# Designing a minibinder against RhaS

How can a small protein cover a patch of oily side chains while also accommodating the polar groups and exposed backbone around it? That is the problem posed by this largely helical site on RhaS, an HTH-type transcriptional activator from Paracoccaceae.

Target sequence: MADFAAKLGVTPTHLTRVCKTACGFTAAELLTQHSLQRARRMLEDDGLKAVDIAKQLGFSTPAYFTRFIKTHASATPSELRNQAKAARLAAAR

Starting minibinder: SEERRRKIRRVRRLKDRLVELLAKDKAEMTGRSYEEELREVRARADAGFEEIKRSGDFSIKEALGKFLVYVAQQ

Predicted starting complex, target first:
Amino acid sequence: MADFAAKLGVTPTHLTRVCKTACGFTAAELLTQHSLQRARRMLEDDGLKAVDIAKQLGFSTPAYFTRFIKTHASATPSELRNQAKAARLAAAR
Amino acid sequence: SEERRRKIRRVRRLKDRLVELLAKDKAEMTGRSYEEELREVRARADAGFEEIKRSGDFSIKEALGKFLVYVAQQ
């Protein structure tokens, strides 16, 4: 969060206020959804291991990535992979 | 569908508000003009919006998170 705000040239407090005012969500909520969506898309690829996905998304350890997925998707990375693959197949129909 | 079209219109309005407010704060912090910051922020957010319009199903939060990421890319 702080690193992201710095890239924009604003403080985390200003970024969250802007997001809340514009759309009713905190910046953290929006960035979490973005990371979760990226994780879902990467998990569709059977060739990408969870450890590699965690590294690419910037998680310091695979354990933190697993906790992130459990917290925000109520699923393990393996369960989320199955969900994402099922959704892809349904969309392709 | 009409539901998808309504969602896209809502996302566009929220994008425009986010862009305007963010550009204002950035101008205050950088010392650049509001118009310069607005032009840059809008261009990046619009790139994200075009991707959303081409994508399949999405939530409002997913779309808005994409706008933040696109605006932050340098």
């Amino acid at each position: 969060m702080a690193d992201f705000a710095a890239k924009l040239g604003v403080t985390p407090t200003h970024l969250t206020r802007v997001c809340k005012t514009a759309c009713g969500f905190t910046a953290a909520e929006l960035l979490t959804q973005h990371s979760l969506q990226r994780a879902r898309r990467m998990l569709e690829d059977d060739g990408l291991k969870a450890v590699d996905i965690a590294k690419q998304l910037g998680f310091s350890t695979p354990a933190y990535f697993t906790r992130f997925i459990k917290t925000h998707a109520s699923a393990t990375p393996s369960e989320l992979r199955n969900q994402a693959k099922a959704a892809r197949l349904a969309a392709a129909r | 569908s009409e539901e998808r079209r309504r969602k896209i219109r809502r996302v566009r309005r929220l994008k425009d508000r986010l862009v305007e407010l963010l550009a204002k704060d950035k101008a205050e912090m950088t010392g650049r003009s509001y118009e310069e910051e607005l032009r840059e922020v809008r261009a990046r957010a619009d790139a994200g919006f075009e991707e959303i319009k081409r994508s399949g199903d999405f939530s409002i939060k997913e779309a808005l998170g994409k706008f933040l990421v696109y605006v932050a890319q340098q």

The binder meets the site with helices 1 and 3. All structures and binding effects here are computed, not measured. Each candidate makes one substitution in the baseline, the best design so far, and is compared with it.

## K26->E

Q: Is K26->E expected to be affinity-enhancing or affinity-reducing?

A: Expected to be strongly reducing. In helix 1, K26 hydrogen-bonds to the backbone of target L8. Glutamate cannot donate such a bond, which may be why the candidate has no reliable modelled placement.

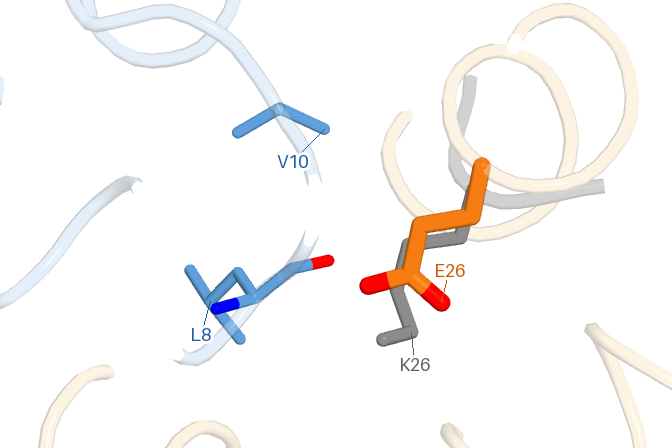
K26->E near target L8 and V10, with the old side chain gray, the new one orange and target residues blue. Throughout, dashed lines are the polar contacts of just the one model drawn; the text counts only contacts that most of the models share.

## S59->T

Q: Does S59->T leave the binder binding better or worse than the baseline?

A: Far better, by prediction, and it becomes the baseline. Neither residue at this loop position keeps steady contact with the target. However, binder E62 gains contact with target Q33 and a hydrogen bond to Q37, while binder K66 settles against target H34. Threonine may act indirectly, positioning helix 3.

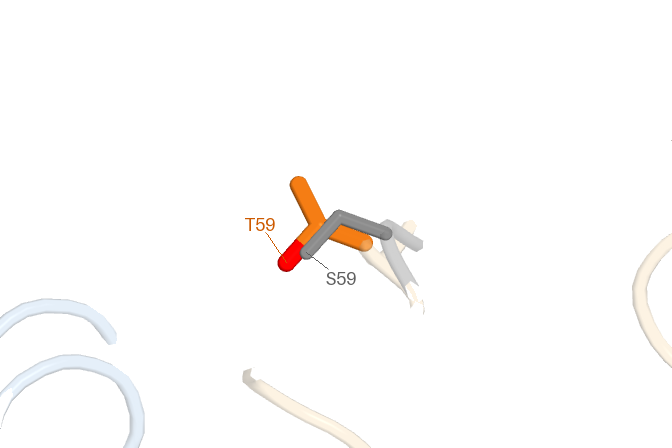
S59->T, with no target residue close enough to draw.

## L22->I

Q: Only variants that improve binding are worth keeping. Does L22->I qualify?

A: It doesn't; predicted binding goes down. L22 in helix 1 brushes target L8, V10 and V18, whereas isoleucine brushes only V18. Branching nearer the backbone may shorten its reach.

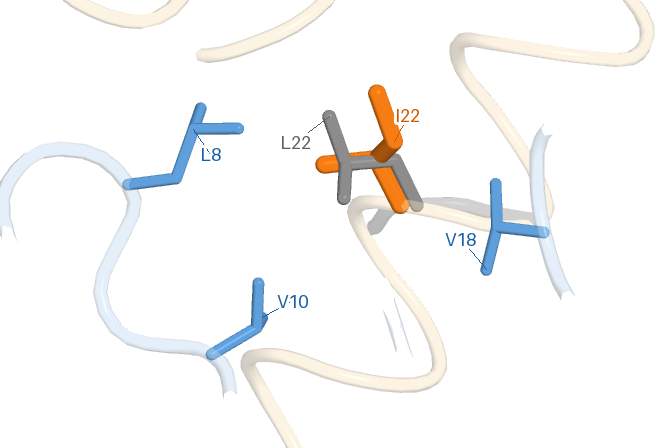
L22->I beside target L8, V10 and V18.

## A72->G

Q: For binding, is A72->G an upgrade or a downgrade?

A: A predicted downgrade. The methyl group of A72, in helix 3, rests on target F4 and L8; glycine only grazes that area. Binder L22 gains contact with target L8, but binder E62 loses its Q33 and Q37 contacts, and binder D25 its salt bridge to target R17. Glycine plausibly leaves a gap and loosens the helix.

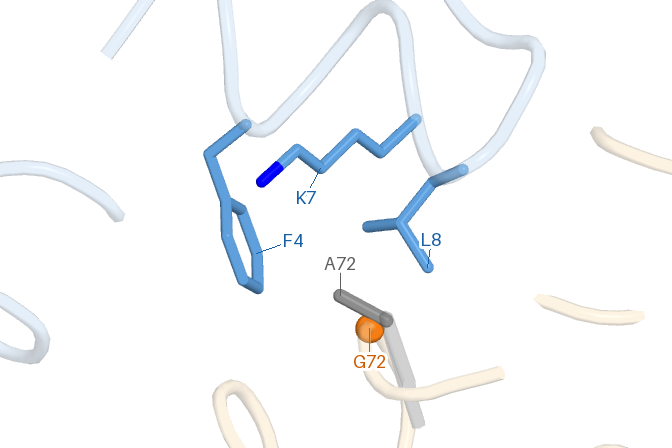
A72->G beside target F4, K7 and L8.

## L68->K

Q: Does L68->K improve or worsen binding?

A: It is predicted to worsen it greatly. From helix 3, L68 nestles among target F4, C19, A27, L30 and L31. With lysine, no dependable binding arrangement emerges, probably because burying a charge in this oily pocket is costly.

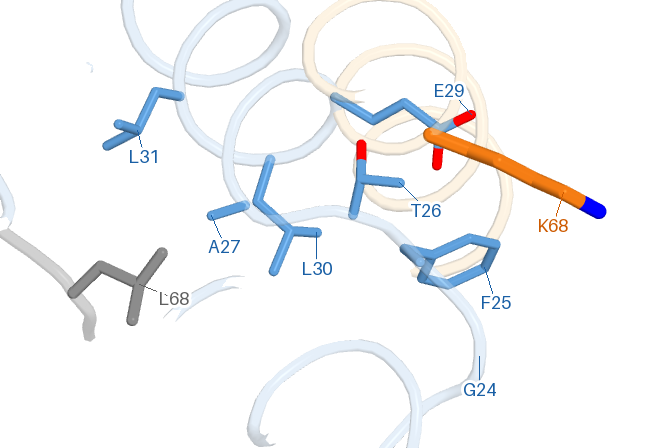
L68->K laid onto the baseline's pose, with target residues including F25, A27, L30 and L31.

## L21->M

Q: Should L21->M enhance or reduce affinity?

A: It is expected to reduce it. Both side chains reach from helix 1 to target V18, T21 and A22, and binder M29 even gains contact with target H14. The contacts do not explain the decline.

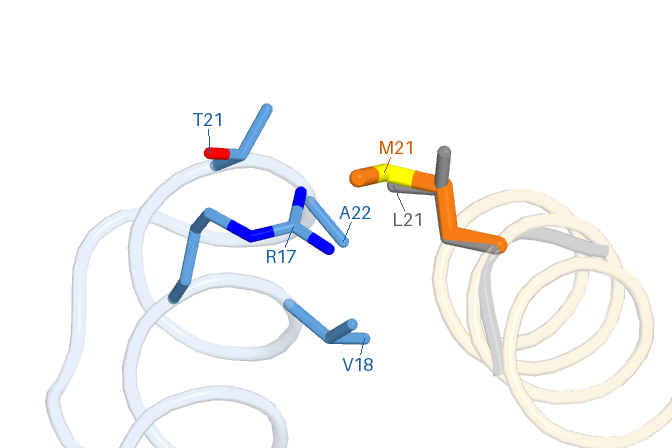
L21->M beside target R17, V18, T21 and A22.

## K61->H

Q: Is binding better or worse with K61->H?

A: Far worse, as modelled. K61 in helix 3 lies against target F25, L30 and Q33. Histidine keeps those partners, though binder L64 loses target F25. A rigid ring may fit here less well than a flexible chain.

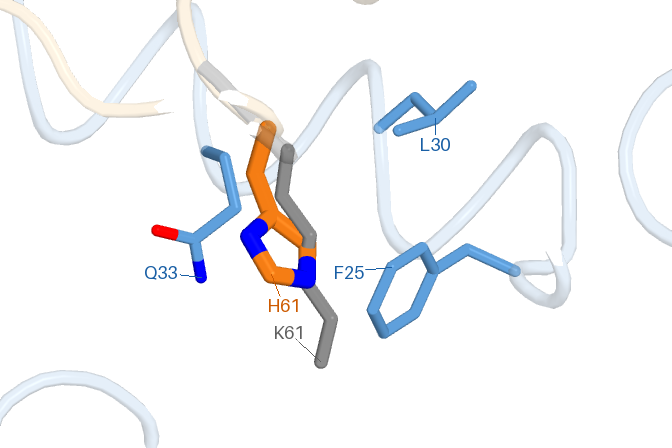
K61->H beside target F25, L30 and Q33.

## M29->T

Q: Does M29->T qualify as a binding improvement?

A: It doesn't; computed binding is flat. In the baseline, M29 of helix 1 only skims target G9, T11 and H14, and threonine skims G9 alone. There seems little to lose.

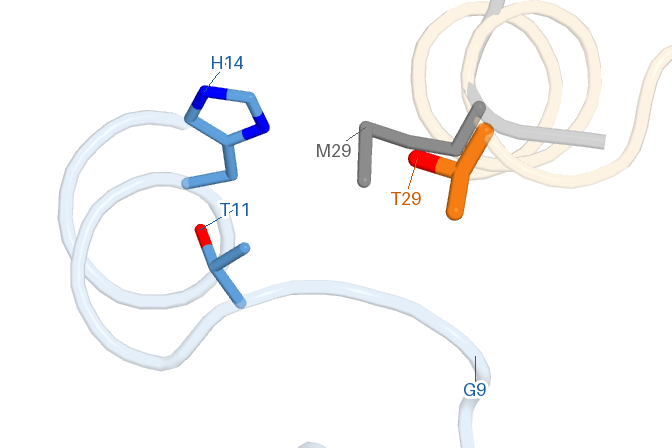
M29->T near target G9, T11 and H14.

## K61->I

Q: Is K61->I a binding upgrade or downgrade?

A: A large predicted downgrade. Isoleucine retains target F25, L30 and Q33 and adds E29. Yet binder E62 loses its hydrogen bond to target Q37, and binder K66 leaves target H34. The branched side chain may shift how helix 3 sits.

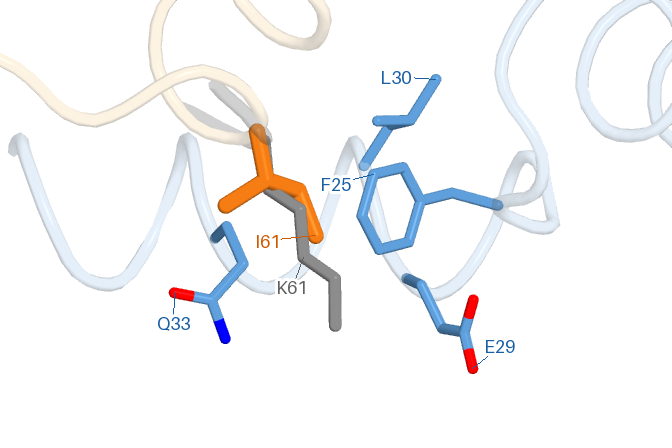
K61->I beside target F25, E29, L30 and Q33.

## V71->M

Q: Does V71->M help or hurt binding?

A: Neither; the prediction is neutral, so valine stays. V71 in helix 3 sits against target L8, which methionine hardly reaches. New contacts from binder L22 to target V10 and binder M29 to target H14 may compensate.

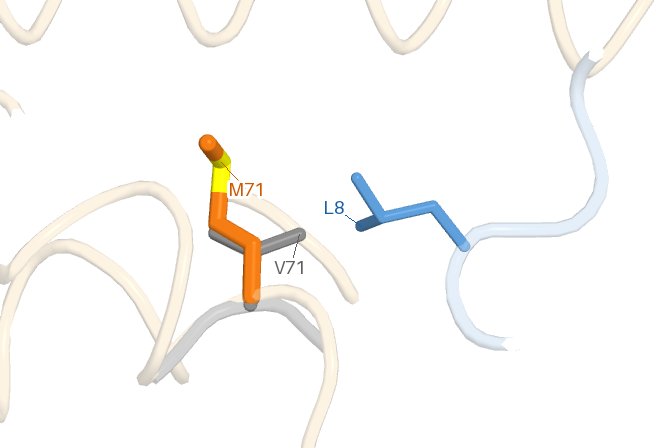
V71->M beside target L8.

## K26->R

Q: Is K26->R expected to raise or lower affinity?

A: Expected to do neither, so lysine stays. Arginine preserves the hydrogen bond to the backbone of target L8 and adds contact with G9. Binder K61 gains a salt bridge to target E29, while binder L18 loses target C19. Given the glutamate result, a positively charged donor seems to suit this position.

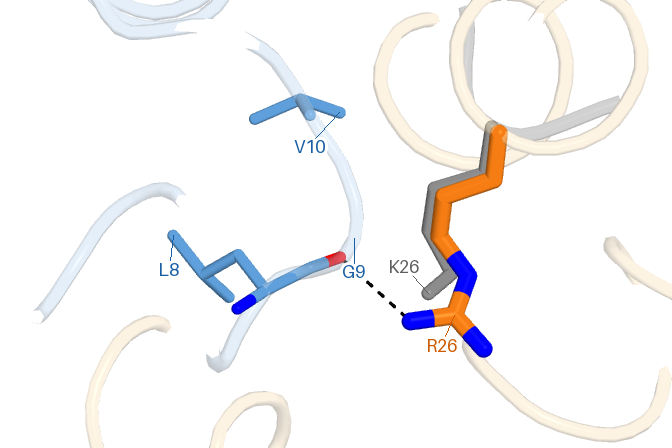
K26->R beside target L8, G9 and V10.

## K61->W

Q: Does K61->W bind better or worse than the baseline?

A: Far worse, by prediction. Where lysine lies along target F25, L30 and Q33, tryptophan yields no trustworthy placement of the binder. Its double ring is probably too bulky and rigid.

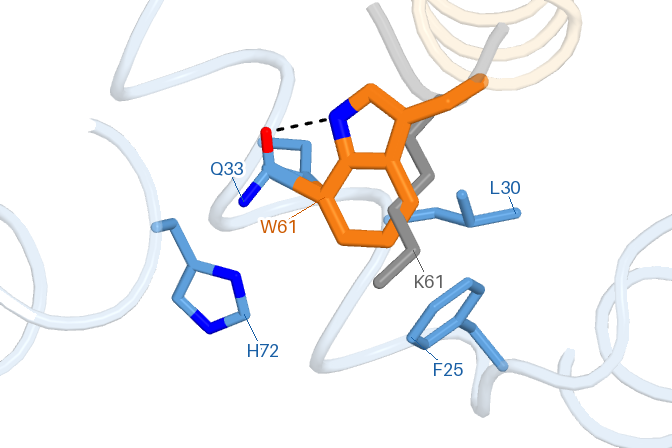
K61->W with target F25, L30, Q33 and H72.

## R17->I

Q: If better binding is the requirement, does R17->I qualify?

A: It doesn't; modelled binding falls. Binder R17, in helix 1, touches target A22 and hydrogen-bonds to its backbone. Isoleucine keeps only the touch. Binder K61 gains a salt bridge to target E29, but binder L64 loses target F25. Losing the donor may contribute.

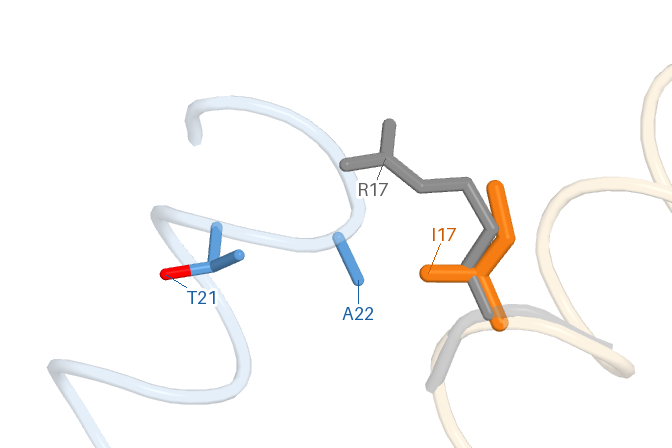
Binder R17->I beside target T21 and A22.

## D25->L

Q: For binding, is D25->L a step up or down?

A: A predicted step up, and it becomes the baseline. D25 in helix 1 forms a salt bridge with target R17. Leucine trades that for packing against target V10, H14 and V18. Covering this mostly nonpolar patch likely repays more than an ion pair competing with water.

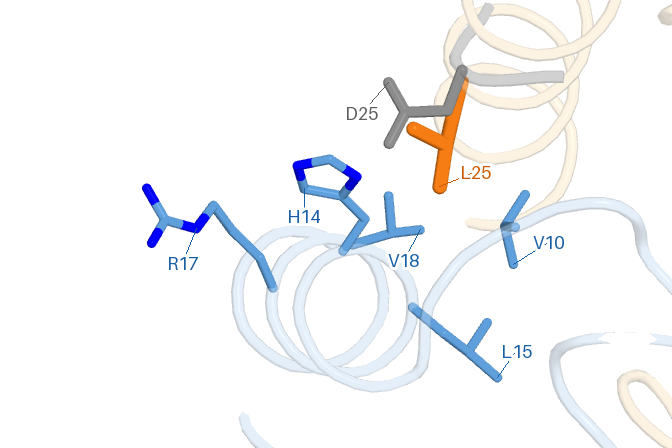
D25->L among target V10, H14, L15, R17 and V18.

## V69->F

Q: Does V69->F improve or worsen binding?

A: It worsens it sharply in the prediction. Both residues contact target H34 from helix 3. With phenylalanine, however, binder L68 loses target A27 and binder E62 loses its hydrogen bond to target Q37. The ring may push the helix out of position.

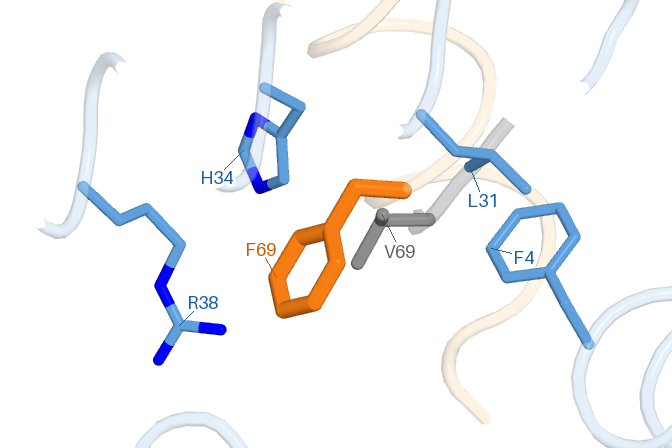
V69->F near target F4, L31, H34 and R38.

## K61->M

Q: Is K61->M expected to be affinity-enhancing or affinity-reducing?

A: Expected to be neither, so lysine stays. Methionine keeps target F25, L30 and Q33 and adds E29. Binder L64 loses target F25, so that loss alone cannot explain the histidine result. A long, unbranched shape appears to matter more than charge here.

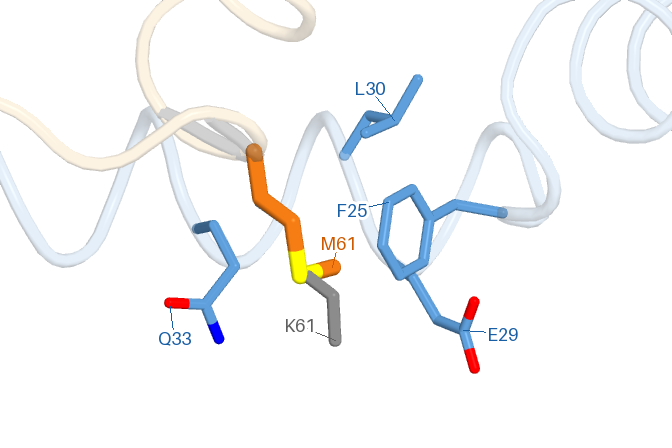
K61->M beside target F25, E29, L30 and Q33.

## A72->W

Q: Does A72->W leave binding better or worse?

A: Far worse, as computed. Tryptophan extends alanine's contacts with target F4 and L8 to K7 and L15, and hydrogen-bonds to the F4 backbone. But binder V71 loses target L8. Despite touching more, the ring probably crowds a space that suits a methyl group.

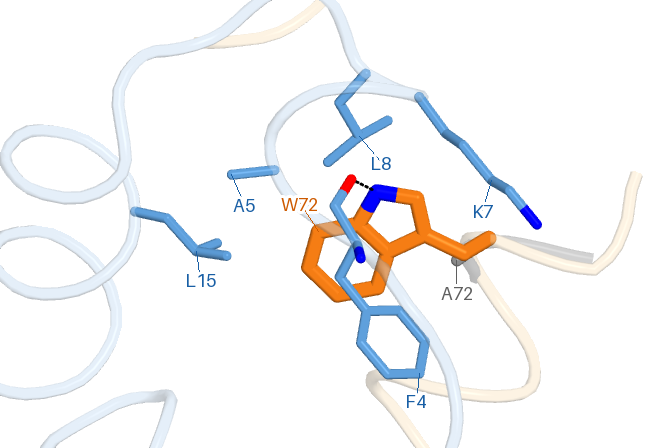
A72->W among target F4, A5, K7, L8 and L15.

## The resulting design

The best design carries S59->T/D25->L and is predicted to bind far better than the start, with a confidently modelled interface.

Final sequence: SEERRRKIRRVRRLKDRLVELLAKLKAEMTGRSYEEELREVRARADAGFEEIKRSGDFTIKEALGKFLVYVAQQ

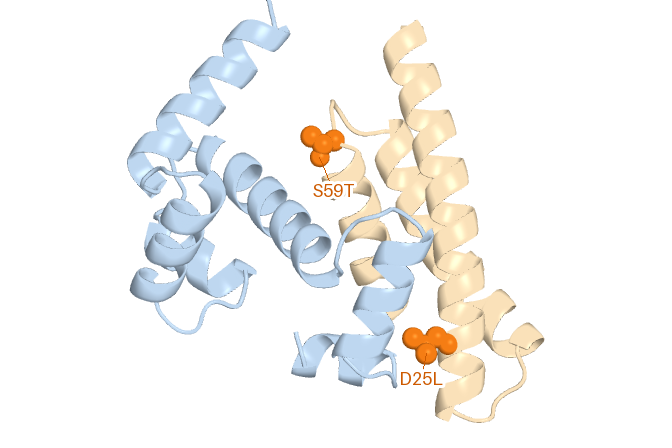
The final complex, with the target pale blue, the binder pale orange and the side chains that differ from the start as orange spheres.

## What this target wants

The predictions favor a nonpolar center with closely fitted side chains. On binder helix 3, L68 fills the main pocket, supported by L64, V69, V71 and A72. On helix 1, L14, L18 and L21 cover the target's C19 to C23 stretch, and leucine at 25 covers target V10, H14 and V18. Leucine is also preferred over methionine at binder 21 and isoleucine at 22.

Around that center, they favor lysine or arginine at binder 26, arginine over isoleucine at 17, and a long, unbranched chain at 61. Threonine at 59 appears to help indirectly, with binder E62 hydrogen-bonding to target Q37. Binder positions 29 and 71 tolerate the substitutions tried.

The predictions argue against positive charge at binder 68, negative charge at 26, rings or branching at 61, an aromatic ring at 69, and either removing or greatly enlarging the side chain at 72.